# Designing a nanobody against EspL

The target is the ESX-1 secretion-associated protein EspL from Mycolicibacterium.

Target sequence: MTEQQFPQHPRVTETMDLINHAMALYDRLIEAQNTNSTTATDSTKTVAVTVNHFRWLTGVWIAPGTRTIGAAAFNKRLAEALANANALAQESADAIEAEHTRELDIAQRKVEEMVARYEGAPPSAVSAPVALPTLPTATPAASNDRW

Starting nanobody, numbered sequentially along its chain: QVQLVESGGGSVQAGGSLRLSCAASGNTSNILSMGWFRQAPGKEREGVAALIDIDGKTYYADSVKGRFTVSLDNAKNTVYLQMNSLKPEDTALYYCAAARFWTKYNPLLEAIIKYWGQGTQVTVSA

Modelled complex:
Amino acid sequence: MTEQQFPQHPRVTETMDLINHAMALYDRLIEAQNTNSTTATDSTKTVAVTVNHFRWLTGVWIAPGTRTIGAAAFNKRLAEALANANALAQESADAIEAEHTRELDIAQRKVEEMVARYEGAPPSAVSAPVALPTLPTATPAASNDRW
Amino acid sequence: QVQLVESGGGSVQAGGSLRLSCAASGNTSNILSMGWFRQAPGKEREGVAALIDIDGKTYYADSVKGRFTVSLDNAKNTVYLQMNSLKPEDTALYYCAAARFWTKYNPLLEAIIKYWGQGTQVTVSA
Repeated sequence: MTEQQFPQHPRVTETMDLINHAMALYDRLIEAQNTNSTTATDSTKTVAVTVNHFRWLTGVWIAPGTRTIGAAAFNKRLAEALANANALAQESADAIEAEHTRELDIAQRKVEEMVARYEGAPPSAVSAPVALPTLPTATPAASNDRW
Repeated sequence: QVQLVESGGGSVQAGGSLRLSCAASGNTSNILSMGWFRQAPGKEREGVAALIDIDGKTYYADSVKGRFTVSLDNAKNTVYLQMNSLKPEDTALYYCAAARFWTKYNPLLEAIIKYWGQGTQVTVSA
């Protein structure tokens, strides 16, 4: 019974849901890295700089009143903020990767739990070879839904 | 180095309020973000609220949005967490946290935190 008139076997549906979830997690990691930005400030907290994942300058913030310090002082603060943002951008990328590794490990544990529940292959009518997803191990974490 | 000292924890009945304080001392010149994390018994530590020092923008976990307010007194280098409408689920050890940068991905991301307080206990009874 493989025609569209009948529902798929429950194991096939559950397996596809887990695969789709794992694929979505990988897509989220790629998107998070590609859209990542890092903001840091100078030591006076009057100039802040934002850089993207290519380390391109995408934003500058200046505290009210800062423009009166003159061009030389402003340039010095801007250079410091940019240096800080560049130095911290790798830490920002590493933090995102670490968060997604944890989520991927949760998904892997769900696959392992599903395999344990079903104890081997389904009956031969459903047993056509289908690779189960394999996912890296991670520590469980808070939900990411809130952003 | 930066030291963070929390105060204001305690016990309260459900529906009550508490205000946590965190005083930052030392070389705070590189701190861009301050906030609060919490850890309930048997659970992982989670972000609660964060405030970006330079523009005052705030971020909240969905579980506390509308009930908790984070604020900063720049003159005292002190961040506050006003907790209203407290629930038993809010029972946790609350940590003050500070970071040297901000990232758009997740302002409440534990991995960006450089400095931690020792924590203050909040207990909410039914």

All structures and binding effects here are computed predictions, not experimental measurements.

## 1. L108F

The binder's Leu108, in CDR3, makes no steady contact with the target. Should L108F be considered a gain-of-binding variant?

No, it is predicted to lose binding. Phe108 makes no steady contact either, while the binder's Trp102 stops resting against target Thr39 and its Thr103 loses hydrogen bonds to target Ser37 and Ser92. The larger ring may disturb CDR3 indirectly.

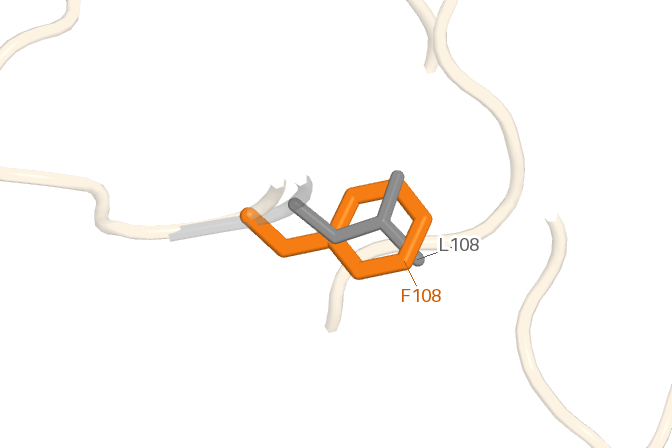
L108F, with the old side chain gray and the new one orange; target residues, blue in these close-ups, are too distant to appear. These views use one predicted model apiece and draw its polar contacts as dashes; the discussion ignores those that don't recur across predictions.

## 2. I31Q

In CDR1, Ile31 hydrogen-bonds through its backbone to Lys45 in a target loop. Is I31Q harmful or helpful to the complex?

Very harmful, by prediction. The mutant has no reliably modelled placement on the target. Glutamine could offer the same backbone bond, so isoleucine's branched, hydrophobic side chain may be what holds CDR1 in shape.

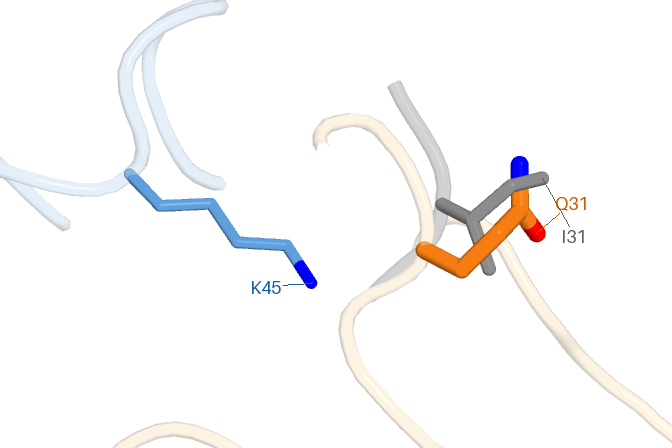
I31Q beside target Lys45.

## 3. I31D

I31D places a negative charge at that same binder position, whose backbone bonds to target Lys45. Does it damage the interface?

Yes, predicted binding suffers badly, and again no dependable complex emerges. A nearby lysine does not guarantee a useful salt bridge. Both polar replacements fit the idea that this position needs a hydrophobic side chain.

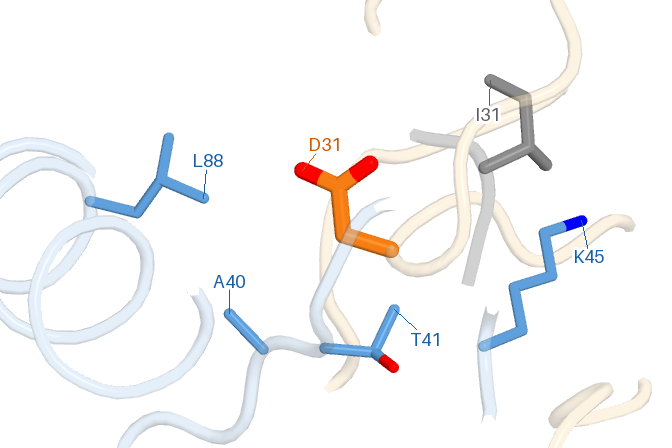
I31D laid onto the earlier design's pose, near target Ala40, Thr41, Lys45 and Leu88.

## 4. F101S+W102Y

In CDR3, Phe101 lies against target Thr38, Leu88, Glu91 and Ser92. Its neighbour Trp102 rests on target strand residue Thr39 and pairs with it backbone to backbone. How would you describe the impact of F101S+W102Y on binding?

Negative, most likely. Ser101 reaches only Leu88, and Tyr102 touches Thr39 without the backbone bond. The binder shifts, losing contacts with target Lys45, Ala95 and His100. Reduced hydrophobic bulk is a plausible cause, though the two replacements cannot be separated.

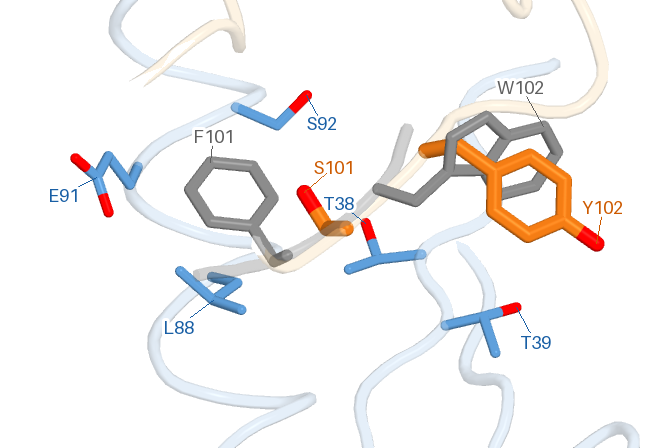
F101S+W102Y with target Thr38, Thr39, Leu88, Glu91 and Ser92.

## 5. K104S

Lys104 in CDR3 only grazes Ser37 in a target loop. Is the interaction likely to be reinforced by K104S?

Yes, it is likely reinforced. Ser104 hydrogen-bonds with both the backbone and side chain of Ser37, although the binder's Thr103 gives up its own bond to that residue. A short hydroxyl side chain probably fits this polar loop more closely than a long, flexible lysine. K104S is carried forward.

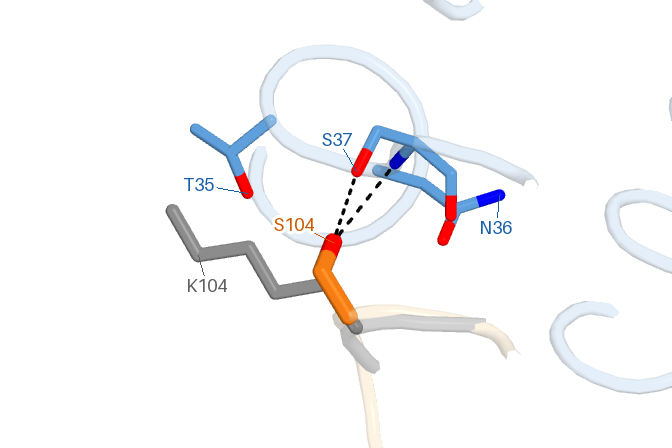
K104S beside target Thr35, Asn36 and Ser37.

## 6. R100P+W102Y

Arg100 in CDR3 leans on Leu88 and forms a salt bridge with Glu91, both in a target helix, while the binder's Trp102 pairs with target Thr39. Is R100P+W102Y a gain-of-binding variant?

No, it is expected to bind less well than the best design so far. Tyr102 preserves the Thr39 contacts, but Pro100 merely brushes Leu88. The missing salt bridge is a likely cost, though neither replacement is tested alone.

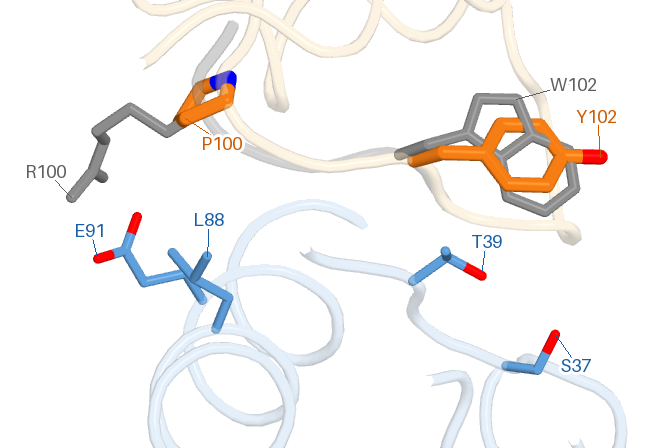
R100P+W102Y with target Ser37, Thr39, Leu88 and Glu91.

## 7. F101L+T103S

The binder's Phe101 spans target Thr38, Leu88, Glu91 and Ser92, and its Thr103 hydrogen-bonds to target Asn36 and Ser92. Does F101L+T103S help or harm the complex?

It is predicted to help. Leu101 keeps only Thr38 and Leu88, and Ser103 keeps only the Asn36 bond, so the contacts do not explain the gain. Smaller side chains may let CDR3 settle more comfortably. Both replacements join K104S in the best design so far.

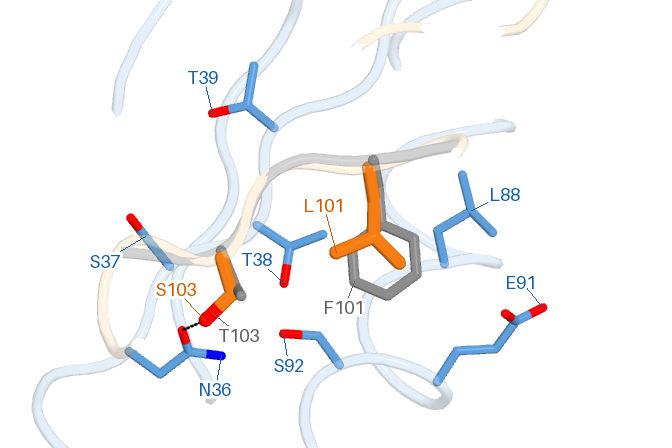
F101L+T103S with target Asn36, Thr38, Leu88, Glu91 and Ser92.

## 8. W102T

The binder's Trp102 now holds target Thr39 through backbone pairing. Can you tell whether W102T damages the interface?

Yes, binding likely suffers. Thr102 keeps the pairing and the binder's Leu101 gains contact with target Ser92, but its Ser104 loses a backbone bond to target Asn36. The large indole may support the shape of CDR3.

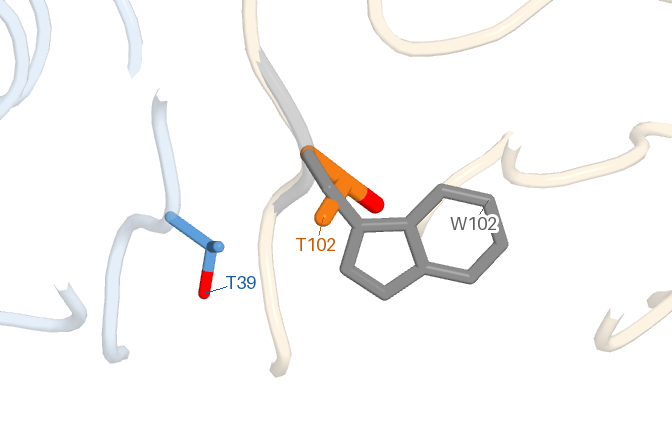
W102T beside target Thr39.

## 9. S104R+Y105I

The binder's Ser104 hydrogen-bonds to target Asn36 and Ser37. Its Tyr105 also bonds to Asn36 and nestles against target helix residues Ala32, Ile96 and His100. What impact does S104R+Y105I have on binding?

Strongly negative, most likely. The mutant cannot be placed with confidence. Arginine may crowd the loop that serine fits, and isoleucine lacks tyrosine's reach; either or both could be responsible.

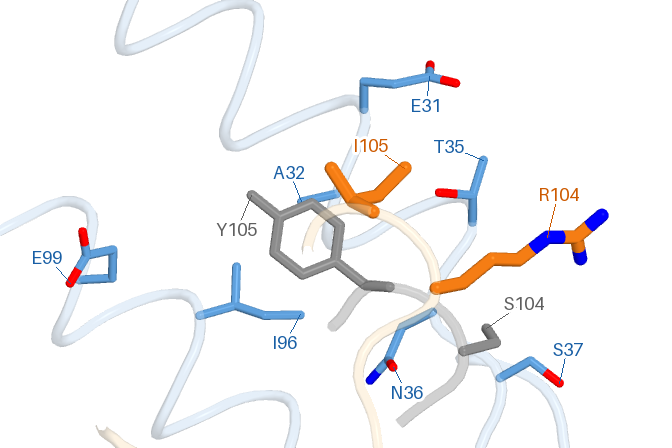
S104R+Y105I with target Ala32, Asn36, Ser37 and Ile96.

## 10. T28V+S29D

In CDR1, Thr28 makes a backbone hydrogen bond to target Lys45, and Ser29 skims target Asp42, Ser43 and Lys45. Is T28V+S29D likely to strengthen the interaction?

No, it is likely left as is. Val28 loses the bond and only brushes Lys45, while Asp29 lightly touches target Thr41, Ser43, Thr44 and Lys45. This edge of the interface seems tolerant. The replacements are not kept.

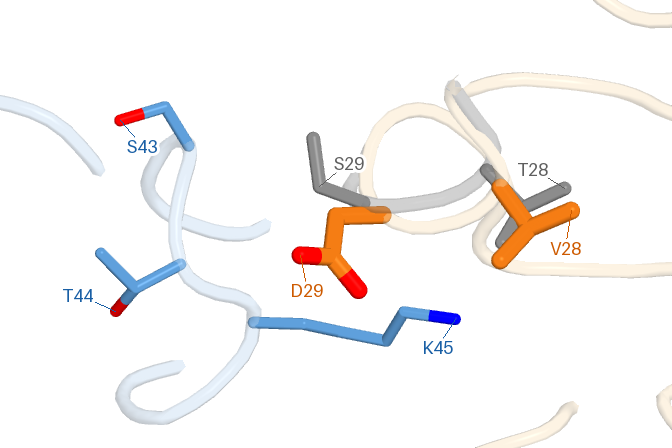
T28V+S29D near target Ser43, Thr44 and Lys45, with the old binder laid onto the new pose.

## 11. I52M

Ile52 in CDR2 makes only glancing contact with target Thr39. Should I52M count as a gain-of-binding variant?

No, the predicted effect is neutral. Met52 sits more fully against Thr39, but its greater flexibility may offset that benefit. The binder keeps Ile52.

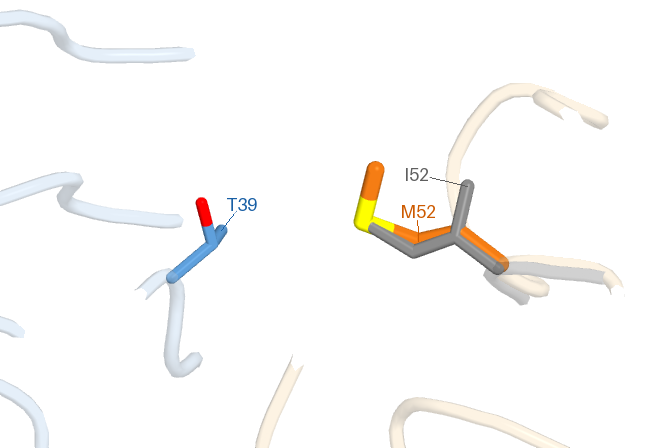
I52M beside target Thr39.

## 12. L32F

Leu32 in CDR1 lies along the target strand at Thr39, Ala40 and Thr41. Is L32F harmful or helpful?

Severely harmful, in the prediction, with no trustworthy arrangement of the complex. Phenylalanine is also hydrophobic, but its rigid ring is probably too bulky for the space against the strand.

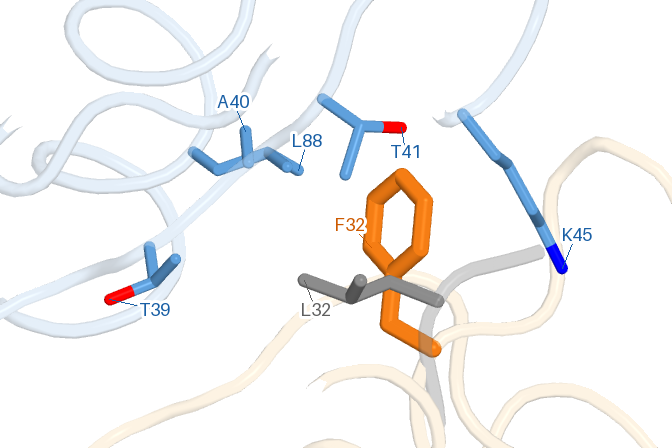
L32F with target Thr39, Ala40, Thr41, Lys45 and Leu88.

## 13. S103W

The binder's Ser103 hydrogen-bonds to Asn36 in the target loop. Would S103W damage the interface?

Yes, binding likely suffers greatly. Trp103 still bonds to Asn36 and presses against both it and target Ile96, while the binder's Leu109 loses Ile96. The added contacts probably come with crowding, consistent with a site that prefers a small residue.

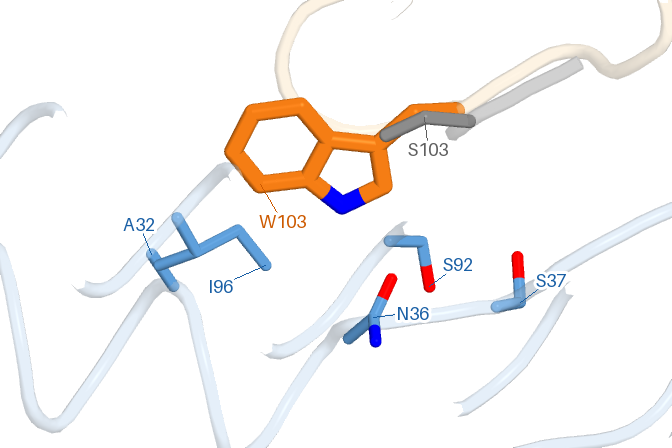
S103W with target Ala32, Asn36, Ser37, Ser92 and Ile96.

## 14. L101R+S104Q

The binder's Leu101 sits against target Thr38 and Leu88, and its Ser104 bonds to target Asn36 and Ser37. How does L101R+S104Q affect binding?

Very negatively, most likely, as no convincing complex is modelled. Arginine brings charge to a hydrophobic contact, and glutamine may be too long for serine's close bonds. Their separate effects are unknown.

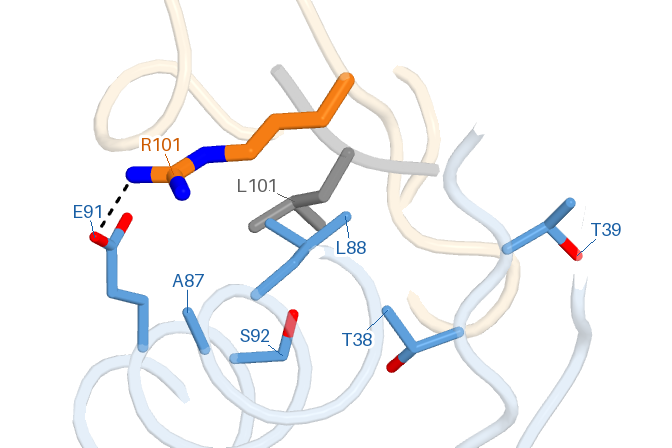
L101R with target Thr38, Leu88, Glu91 and Ser92.

## 15. D53P+R100N

Asp53 in CDR2 forms a salt bridge with target Lys45, while the binder's Arg100 forms one with target Glu91 and touches Leu88. Is D53P+R100N likely to reinforce the interaction?

No, it is likely undermined severely, and the binder's position becomes uncertain. Neither new residue can make a salt bridge, and proline may also distort CDR2. The loss cannot be assigned to either alone.

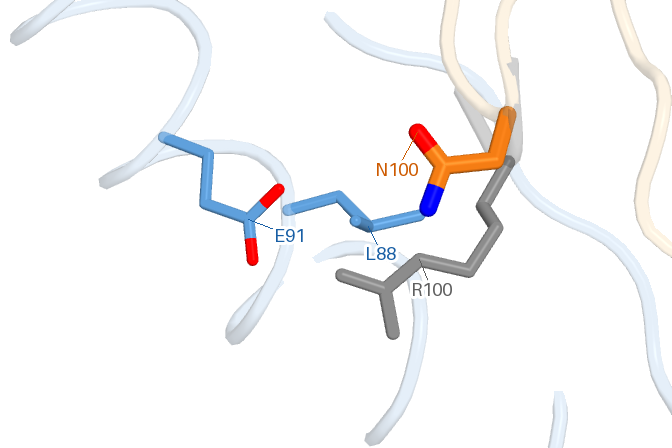
R100N beside target Leu88 and Glu91.

## 16. L32N

L32N puts a polar amide where the binder's Leu32 meets target Thr39, Ala40 and Thr41. Is this a gain-of-binding variant?

No, a large loss is predicted, with no reliable binding geometry. Asparagine is close to leucine in size but poorly suited to the strand's methyl groups. Together with L32F, this suggests that both shape and hydrophobicity matter here.

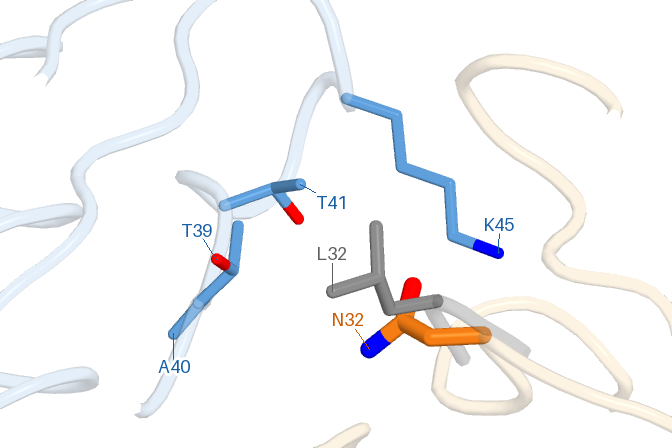
L32N with target Thr39, Ala40, Thr41 and Lys45.

## 17. L101F

The binder's Leu101 touches target Thr38 and Leu88, and L101F restores the starting residue. Is it harmful or helpful?

Neither; it is predicted to be roughly neutral. Phe101 regains target Glu91 and Ser92, and the binder's Ile112 picks up target Ala95, with no clear benefit. Since either residue serves here, the gain from F101L+T103S probably comes mainly from T103S. Leu101 stays.

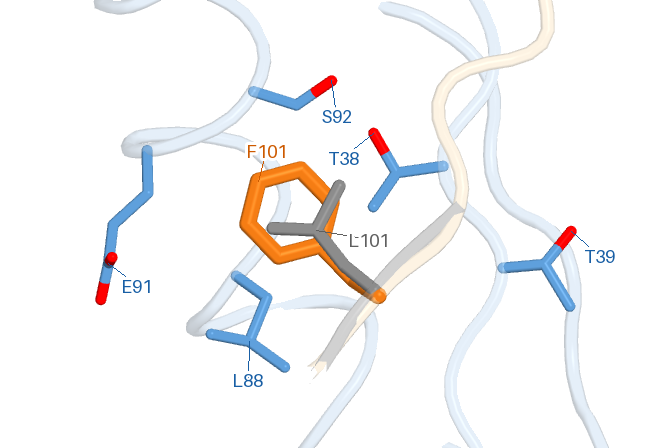
L101F with target Thr38, Thr39, Leu88, Glu91 and Ser92.

## The final design

The best design overall carries F101L+T103S+K104S. It is predicted to bind far better than the start, with a confidently modelled interface.

Final sequence: QVQLVESGGGSVQAGGSLRLSCAASGNTSNILSMGWFRQAPGKEREGVAALIDIDGKTYYADSVKGRFTVSLDNAKNTVYLQMNSLKPEDTALYYCAAARLWSSYNPLLEAIIKYWGQGTQVTVSA

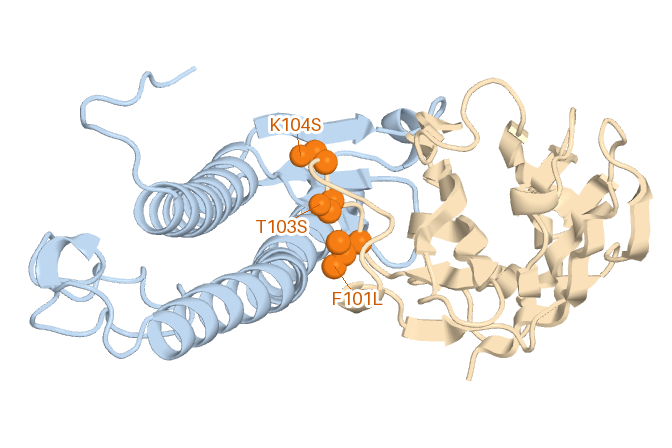
The final complex, with the target pale blue, the binder pale orange and the changed side chains as orange spheres.

## What this target wants from a binder

The predictions favor a CDR3 that fits closely along the target's Asn36 to Thr39 stretch and the neighbouring helices. Serine is preferred at binder positions 103 and 104, where it hydrogen-bonds to the Asn36 and Ser37 loop. Position 101 accepts leucine or phenylalanine against target Leu88. Tryptophan is favored over threonine at 102, even though both pair with the backbone of target Thr39. The binder's Tyr105, Leu109 and Ala111 cover helical surface, though none is tested alone.

In CDR1, the predictions favor hydrophobic Ile31 and a snug Leu32, while positions 28 and 29 appear more forgiving. In CDR2, Ile54 rests on target Trp61. Salt bridges link binder Asp53 to target Lys45, binder Arg100 to target Glu91, and framework Glu44 to target Arg102. The first two look worth keeping, although that evidence comes from double mutants and the third is untested.

The modelled results argue against polar residues at binder positions 31 and 32, aromatic bulk at 32, 103 and 108, and probably long side chains at 104. On this target, added contacts alone do not signal better predicted binding; side chains that fit the available space seem to matter more.